The target is a TlpA family protein disulfide reductase from Alkalicoccus.

Target sequence: MSMPAFELYDIEEKRKYSSEEFQGKPLIITFWVSWCPDCNRDLEAKKVFYEAMDSDRLNMVMIHVPGRESEKGAGLKHYRDNNFPFLSLQDNGQKTYDAYQCMTLPTTVVVDKNGGVEAKFHDKASIQDMMPAVARVMM

Starting nanobody, numbered sequentially along the chain: QVQLVESGGGLVQAGDSLRLSCAASGRTFSDLRVGWFRQAPGKERERVASIDVRDGSTDYADSVKGRFTISRDNAKRTLYLQMNTLKPEDTAVYYCAALSTPLRLYWGQGTQVTVSS

Computed backbone of the complex, before any changes:
């Protein structure tokens, strides 16, 4: 299955990114909202992982889902307050979230270098649960 | 420190078989996946085959499917590549690779495989 295409601004609305810009390397996408304890746990683990990984071989990106937020501006505030080292895009409501057929927050999608969806993980998956899929797309 | 040492390369004729070995030595981290890559002169290094350390699932490049078999001996901590029906286009330096947590990629020194027509 190929990754659904997107064109989204970053969460700070400085630049627009297309899904095609991430091809050529494996990609981890995390769909998130600010109020979600599972999102916070998941993203903190990914922050630690991101700081240790070889960034030349793997991309990580977040997609903020404002259509699931309870407060305007909460996503941007949370992103800044937690000093995440990876890019967050801003969904149009939840259009991209729905296109990826996400059922939980967070949802993690592992994409190979050719844009093929390798795996999708629900909110209860740990980063350790994700590693075999990540390893498959890297090797 | 992890060292990966390949062996078993050499010069063979088209149609021949060859078996490569990769021995791991030194302190190891938790491996996630191990595999073989190759690089022909003037070309980019490409994946040949890989195997998941935990469940043994394999993946192969299309160009080698049905001819090459990756396997692992857990007791010996050795990775193998059985290469059957070799072709001149299989000529390359073959590298053993291991991907460990938290995604550190380790390489061997490589072993030359040359297939003459």

All structures and binding outcomes here are computational predictions, not measurements.

## Round 1: D52E + L105F

The binder's D52, in CDR2, grazed target P132, while L105, in CDR3, rested against target R57. Lengthening the acid and making the leucine aromatic gave a design that ranked far lower, so the starting nanobody remained the parent. No reliable pose emerged, leaving no contacts to explain the drop.

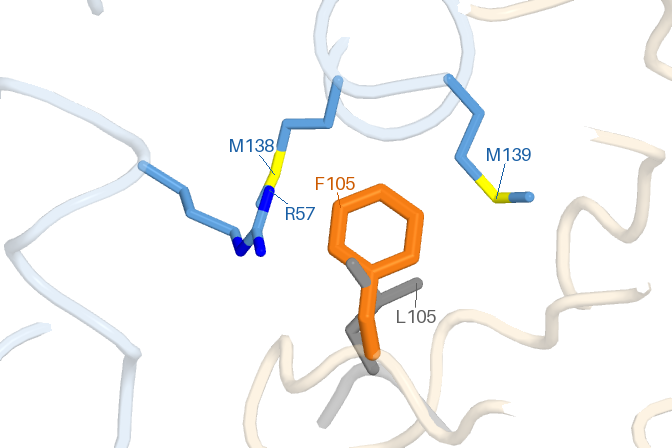
L105F laid onto the parent's pose near target R57, M138 and M139, with the old side chain gray, the new one orange and target residues blue. The close-ups each come from a single predicted structure, whose polar contacts are dashed; only those that persist from model to model count as bonds in the text.

## Round 2: F29I + P102M

F29, in CDR1, had no consistent contact with the target, and P102, in CDR3, touched target A52. This pair ranked far higher and became the parent.

I29 also stayed off the interface, but M102 reached target F49 as well as A52. A longer, flexible hydrophobic side chain may cover that helix better than proline, though an indirect contribution from F29I cannot be excluded.

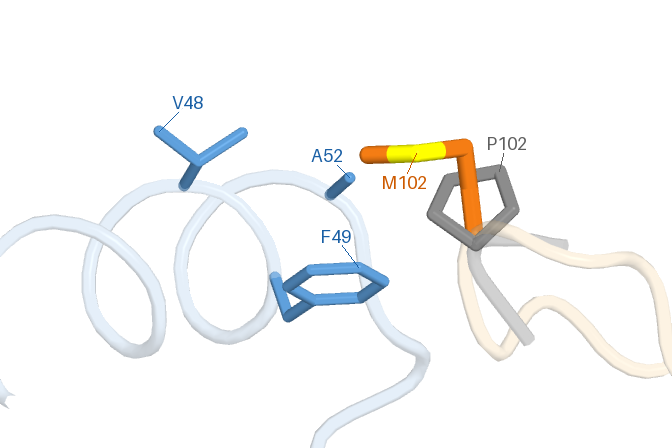
P102M beside target V48, F49 and A52.

## Round 3: D31Y + R33S + L105F

In CDR1, D31 had no steady partner, while R33 lay across target A135, R136 and M139. L105 still leaned on target R57. The design ranked higher, and all three mutations were carried forward.

Y31 made no lasting contact, and S33 kept only target M139. F105 packed against target R57, M138 and M139, and its backbone hydrogen-bonded to target D54. Binder L103 gained target M53 and a backbone hydrogen bond with D54, while binder S50 lost its bond to M139. Broader packing and less positive charge near target R136 are both plausible reasons.

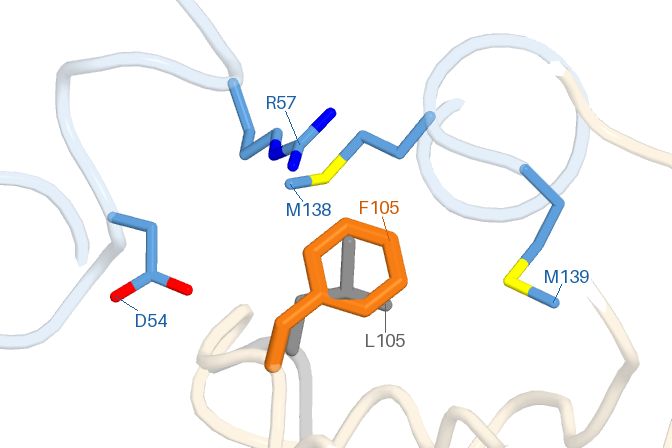
L105F among target D54, R57, M138 and M139.

## Round 4: G35Y + R54A + L103R

G35, in CDR1, brushed target M139, and R54, in CDR2, rested on target P132. L103 sat among target F49, M53, M131, V134 and M138. The variant ranked far below the parent and had no dependable pose. Burying arginine in that hydrophobic pocket was probably costly, although the other mutations may share the blame.

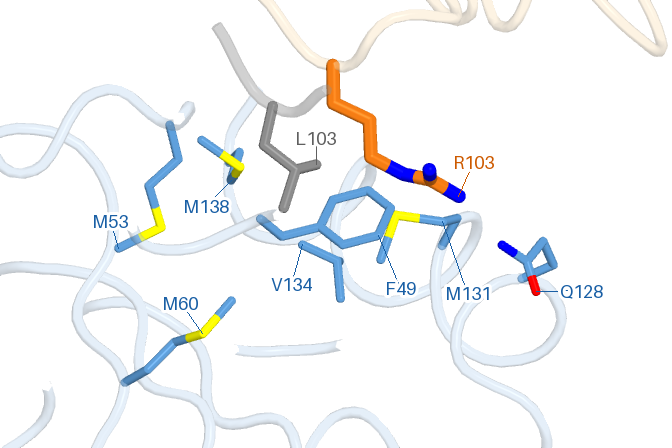
L103R laid onto the parent's pose, with target F49, M53, M131, V134 and M138.

## Round 5: S33T + L103I

Two conservative swaps changed S33, next to target M139, and L103, in the hydrophobic pocket. Together they ranked far lower, and the binder could not be placed with confidence. Both new side chains branch right beside the backbone, so shape may matter here as much as hydrophobicity.

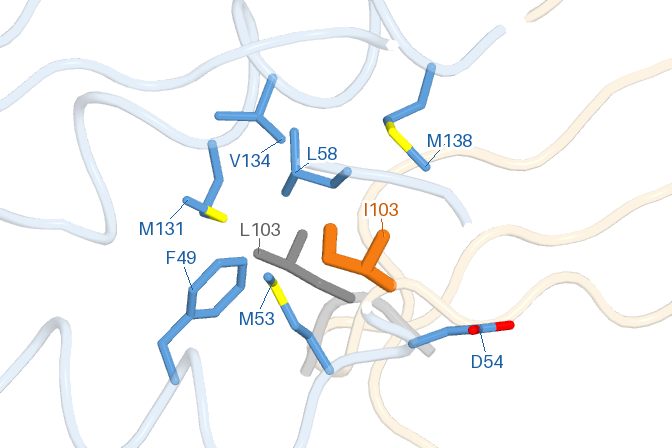
L103I among target F49, M53, M131, V134 and M138.

## Round 6: G35Q + R104F

G35 lay at the edge of target M139, and R104, in CDR3, hydrogen-bonded to the backbone of target A52. The result ranked far lower.

The binder adopted a different pose, with Q35 making no steady contact and F104 against target M103, T107, K120, F121 and H122. Trading a polar contact for an exposed aromatic ring may have favored this other surface.

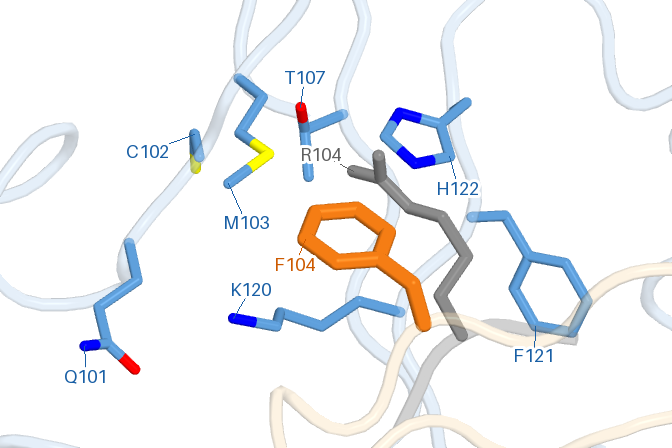
R104F with the old binder laid onto the new pose, near target M103, T107, K120, F121 and H122.

## Round 7: D52E + M102W

In the parent, D52 had no stable target contact, and M102 covered target V48, F49 and A52. The pair ranked higher, making this the new parent.

W102 covered the same three residues, E52 formed a salt bridge with target R136, and binder R104 gained one with target D54. The broad ring, the charge pairs or both could account for the gain. D52E and L105F, which fared poorly together in round 1, were now both present, suggesting that their effects depend on the surrounding sequence.

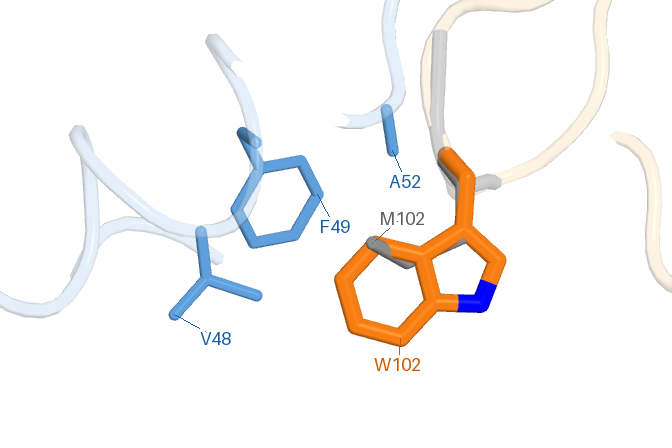
M102W against target V48, F49 and A52.

## Round 8: L32R + L103I

L32, in CDR1, packed against target M131 and A135, beside the pocket holding binder L103. Replacing both leucines sent the design far down the ranking, with no convincing pose. L103I was a suspect for the second time, but a charge on the nonpolar patch under position 32 could also have hurt.

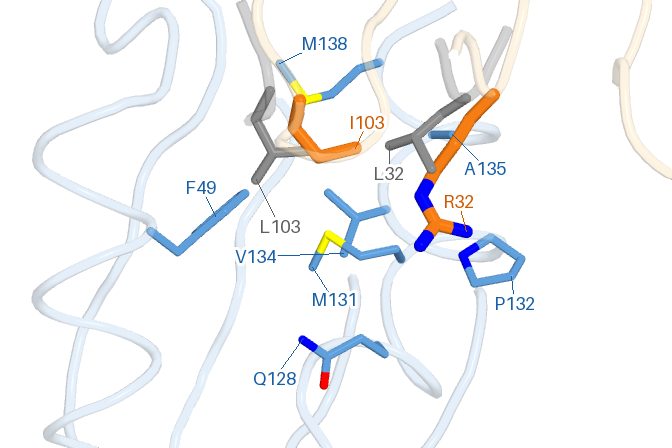
L103I and L32R near target F49, M131, V134, A135 and M138.

## Round 9: S33R + W102Q

S33 touched only target M139, while W102 spanned target V48, F49 and A52. This version ranked far lower.

Q102 only skimmed the target. R33 regained target A135 and R136, bringing two positive charges close together, and binder R54 lost target P132. Lost hydrophobic cover and charge repulsion probably both contributed.

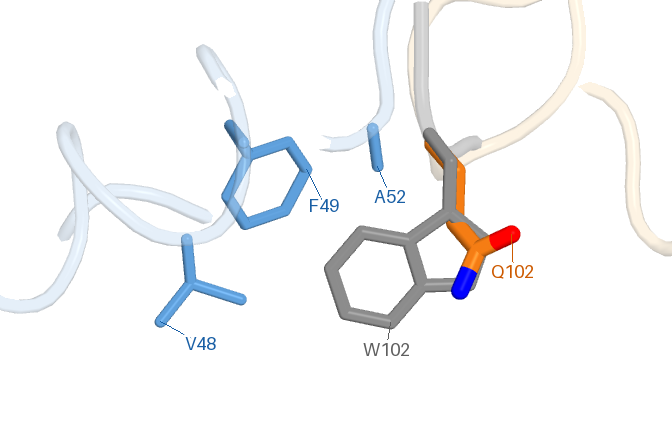
W102Q beside target V48, F49 and A52.

## Round 10: S33R + E52D + W102Q

The same two mutations returned, along with a shortening of E52, the salt-bridge partner of target R136. The design ranked lower than the parent, though less severely than in round 9.

Q102 again made only glancing contacts, and R33 lay across target A135, R136 and M139. Both salt bridges and the packing of binder R54 were lost, while binder S50 recovered its hydrogen bond to target M139. The milder drop with aspartate suggests that the E52 salt bridge is not an advantage in every setting.

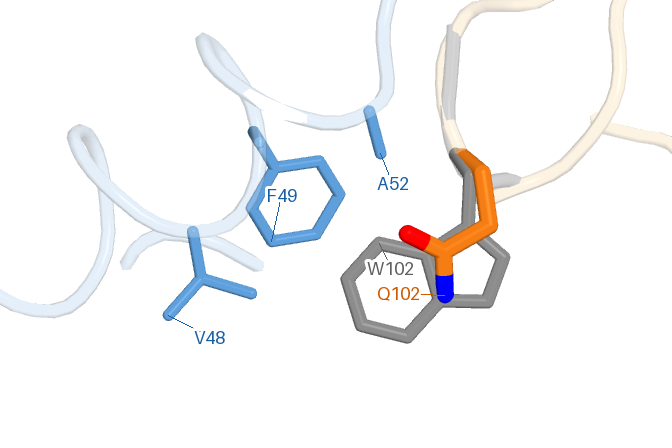
W102Q with target V48, F49 and A52.

## Round 11: L32N + S33N

L32 covered target M131 and A135, and S33 met target M139. With asparagine at both positions, the binder ranked far lower. N33 kept its contact, but N32 lost target M131, and binder R104 lost its salt bridge. A polar amide is likely a poor substitute for leucine against methionine.

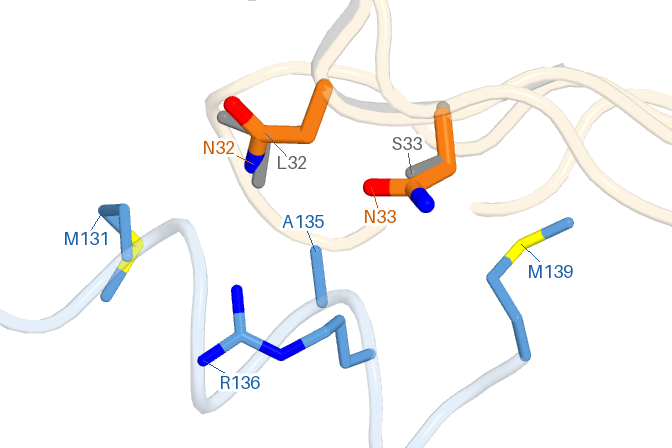
L32N and S33N near target M131, A135, R136 and M139.

## Round 12: V34I + F105R

V34, in CDR1, scarcely reached target M139, whereas F105 lay against target R57, M138 and M139. The mutant ranked far lower and yielded no trustworthy pose. Arginine at 105 would put a positive charge beside target R57 and remove a ring from two methionines, making it the likelier cause.

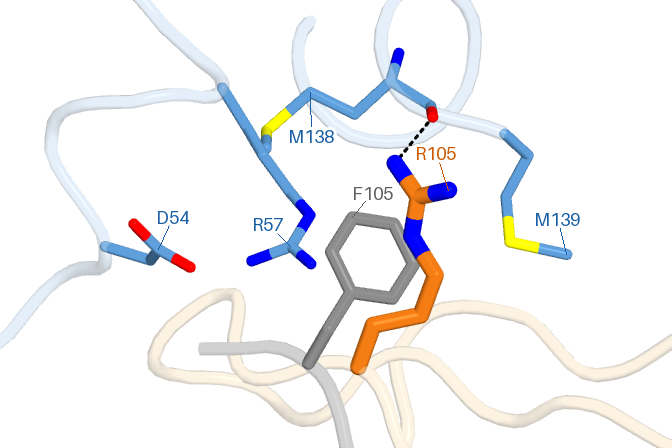
F105R among target D54, R57, M138 and M139.

## Round 13: G35S + S50L + R54S

G35 and CDR2's S50 both grazed target M139. R54 rested on target P132, despite the like charge of nearby R136. The trio ranked far below the parent.

S35 remained marginal, and neither L50 nor S54 held a target contact. The arginine's packing may have been worth more than its repulsion cost, or the larger residues at 35 and 50 may have disturbed the binder itself.

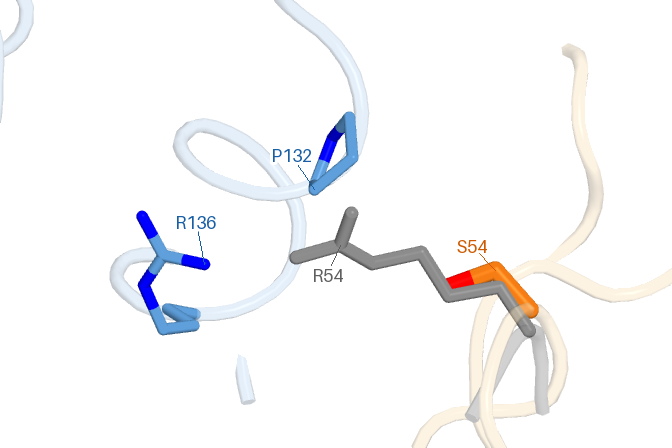
R54S near target P132 and R136.

## Round 14: L32F + R54G

L32 and R54 met the same target helix, the first at M131 and A135 and the second at P132. Changing them produced a far lower rank. F32 kept both partners, while G54 had none. That points toward the lost arginine, although a ring could touch the same residues as leucine and still fit less well.

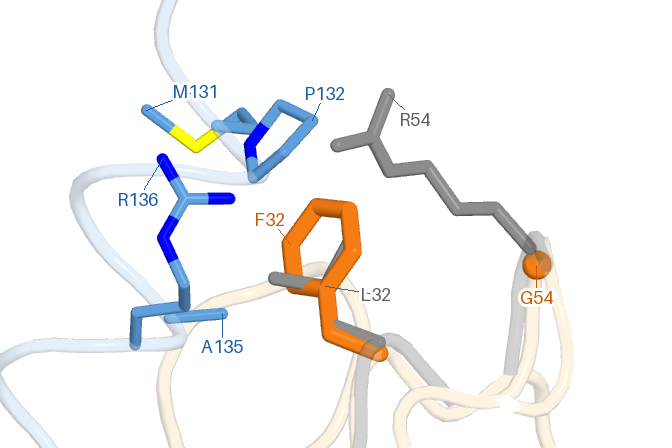
L32F and R54G beside target M131, P132, A135 and R136.

## Round 15: L32F + L103Y + F105L

L32, L103 and F105 together covered a hydrophobic stretch including target M131, A135, M138 and M139. Redistributing their bulk ranked far lower, and no clear pose was found. Tyrosine may be too large or polar for the pocket, but the three effects cannot be separated.

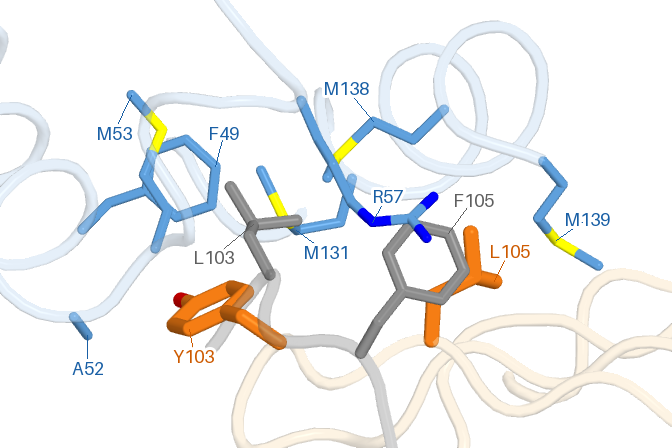
L103Y and F105L laid onto the parent's pose, near target F49, M53, R57, M131 and M138.

## Round 16: L32E + S33H

The parent's L32 contacted target M131 and A135, and its S33 contacted M139. This variant also ranked far lower.

H33 added target A135 and R136, and binder L103 picked up A135, but E32 lost M131. As in round 11, a polar residue at 32 gave up the methionine, and extra contacts elsewhere apparently did not compensate.

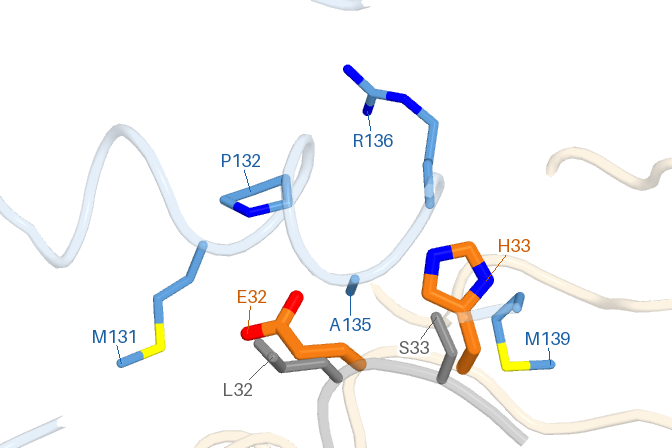
S33H and L32E near target M131, A135, R136 and M139.

## Round 17: S50M + E52W + T101L

S50 lightly touched target M139, E52 paired with target R136, and CDR3's T101 skimmed target F49 and M131. Three larger hydrophobic residues left the design ranked far lower.

M50 packed against target M139 and W52 against P132, A135 and R136, while L101 stayed peripheral. Both salt bridges disappeared, as did binder R54's contact with P132. The added bulk may have displaced more useful interactions.

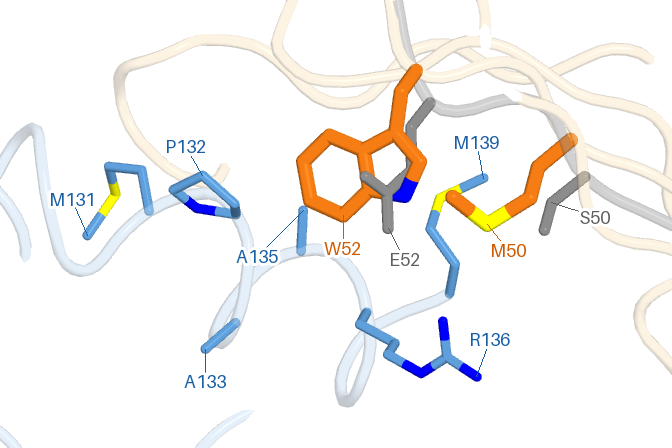
E52W and S50M beside target P132, A135, R136 and M139.

## Round 18: L103D + F105I

L103 filled the hydrophobic pocket and F105 lay on target R57, M138 and M139, with both backbones bonded to target D54. The pair ranked far lower, without a credible pose. Burying aspartate among nonpolar side chains is expected to be expensive, and losing the ring may have added to the cost.

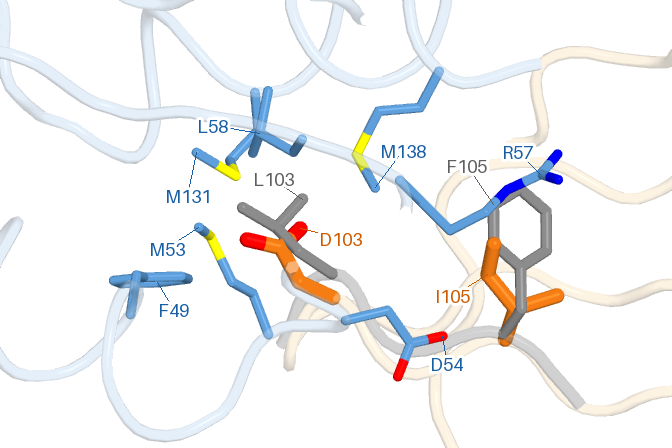
L103D and F105I laid onto the parent's pose, near target F49, M53, D54, R57 and M138.

## What this target wants

The best design came from round 7. It carried F29I + D31Y + R33S + D52E + P102W + L105F and ranked far higher than the start, with a confidently predicted interface.

Final sequence: QVQLVESGGGLVQAGDSLRLSCAASGRTISYLSVGWFRQAPGKERERVASIEVRDGSTDYADSVKGRFTISRDNAKRTLYLQMNTLKPEDTAVYYCAALSTWLRFYWGQGTQVTVSS

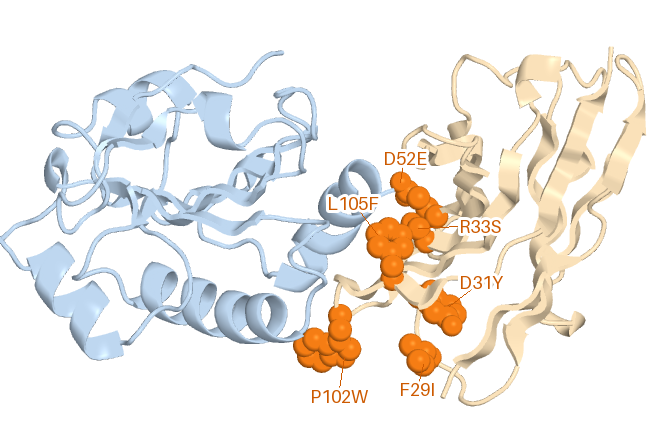
The final complex, with the target pale blue, the binder pale orange and side chains that differ from the start as orange spheres.

The predictions favor a hydrophobic CDR3 fitted to a methionine-rich surface. Leucine at binder position 103 occupies the pocket formed by target F49, M53, M131, V134 and M138. Every variant replacing it ranked far lower, though each carried other mutations too. Beside it, the favored residues are a large hydrophobe at 102, over target V48, F49 and A52, and phenylalanine at 105, against target R57, M138 and M139.

Around that core, the models favor leucine at 32 for target M131, a small serine at 33, and arginine at 54 against target P132. Binder F37, R47 and L99, never varied, surround target M139. Binder E52 and R104 add salt bridges to target R136 and D54, although their individual worth is uncertain.

The predictions argue against charge or altered shape at 103, polar residues at 32 and 102, and arginine at 33 or 105, next to the target's own arginines. They also caution against adding bulk simply to make more contacts.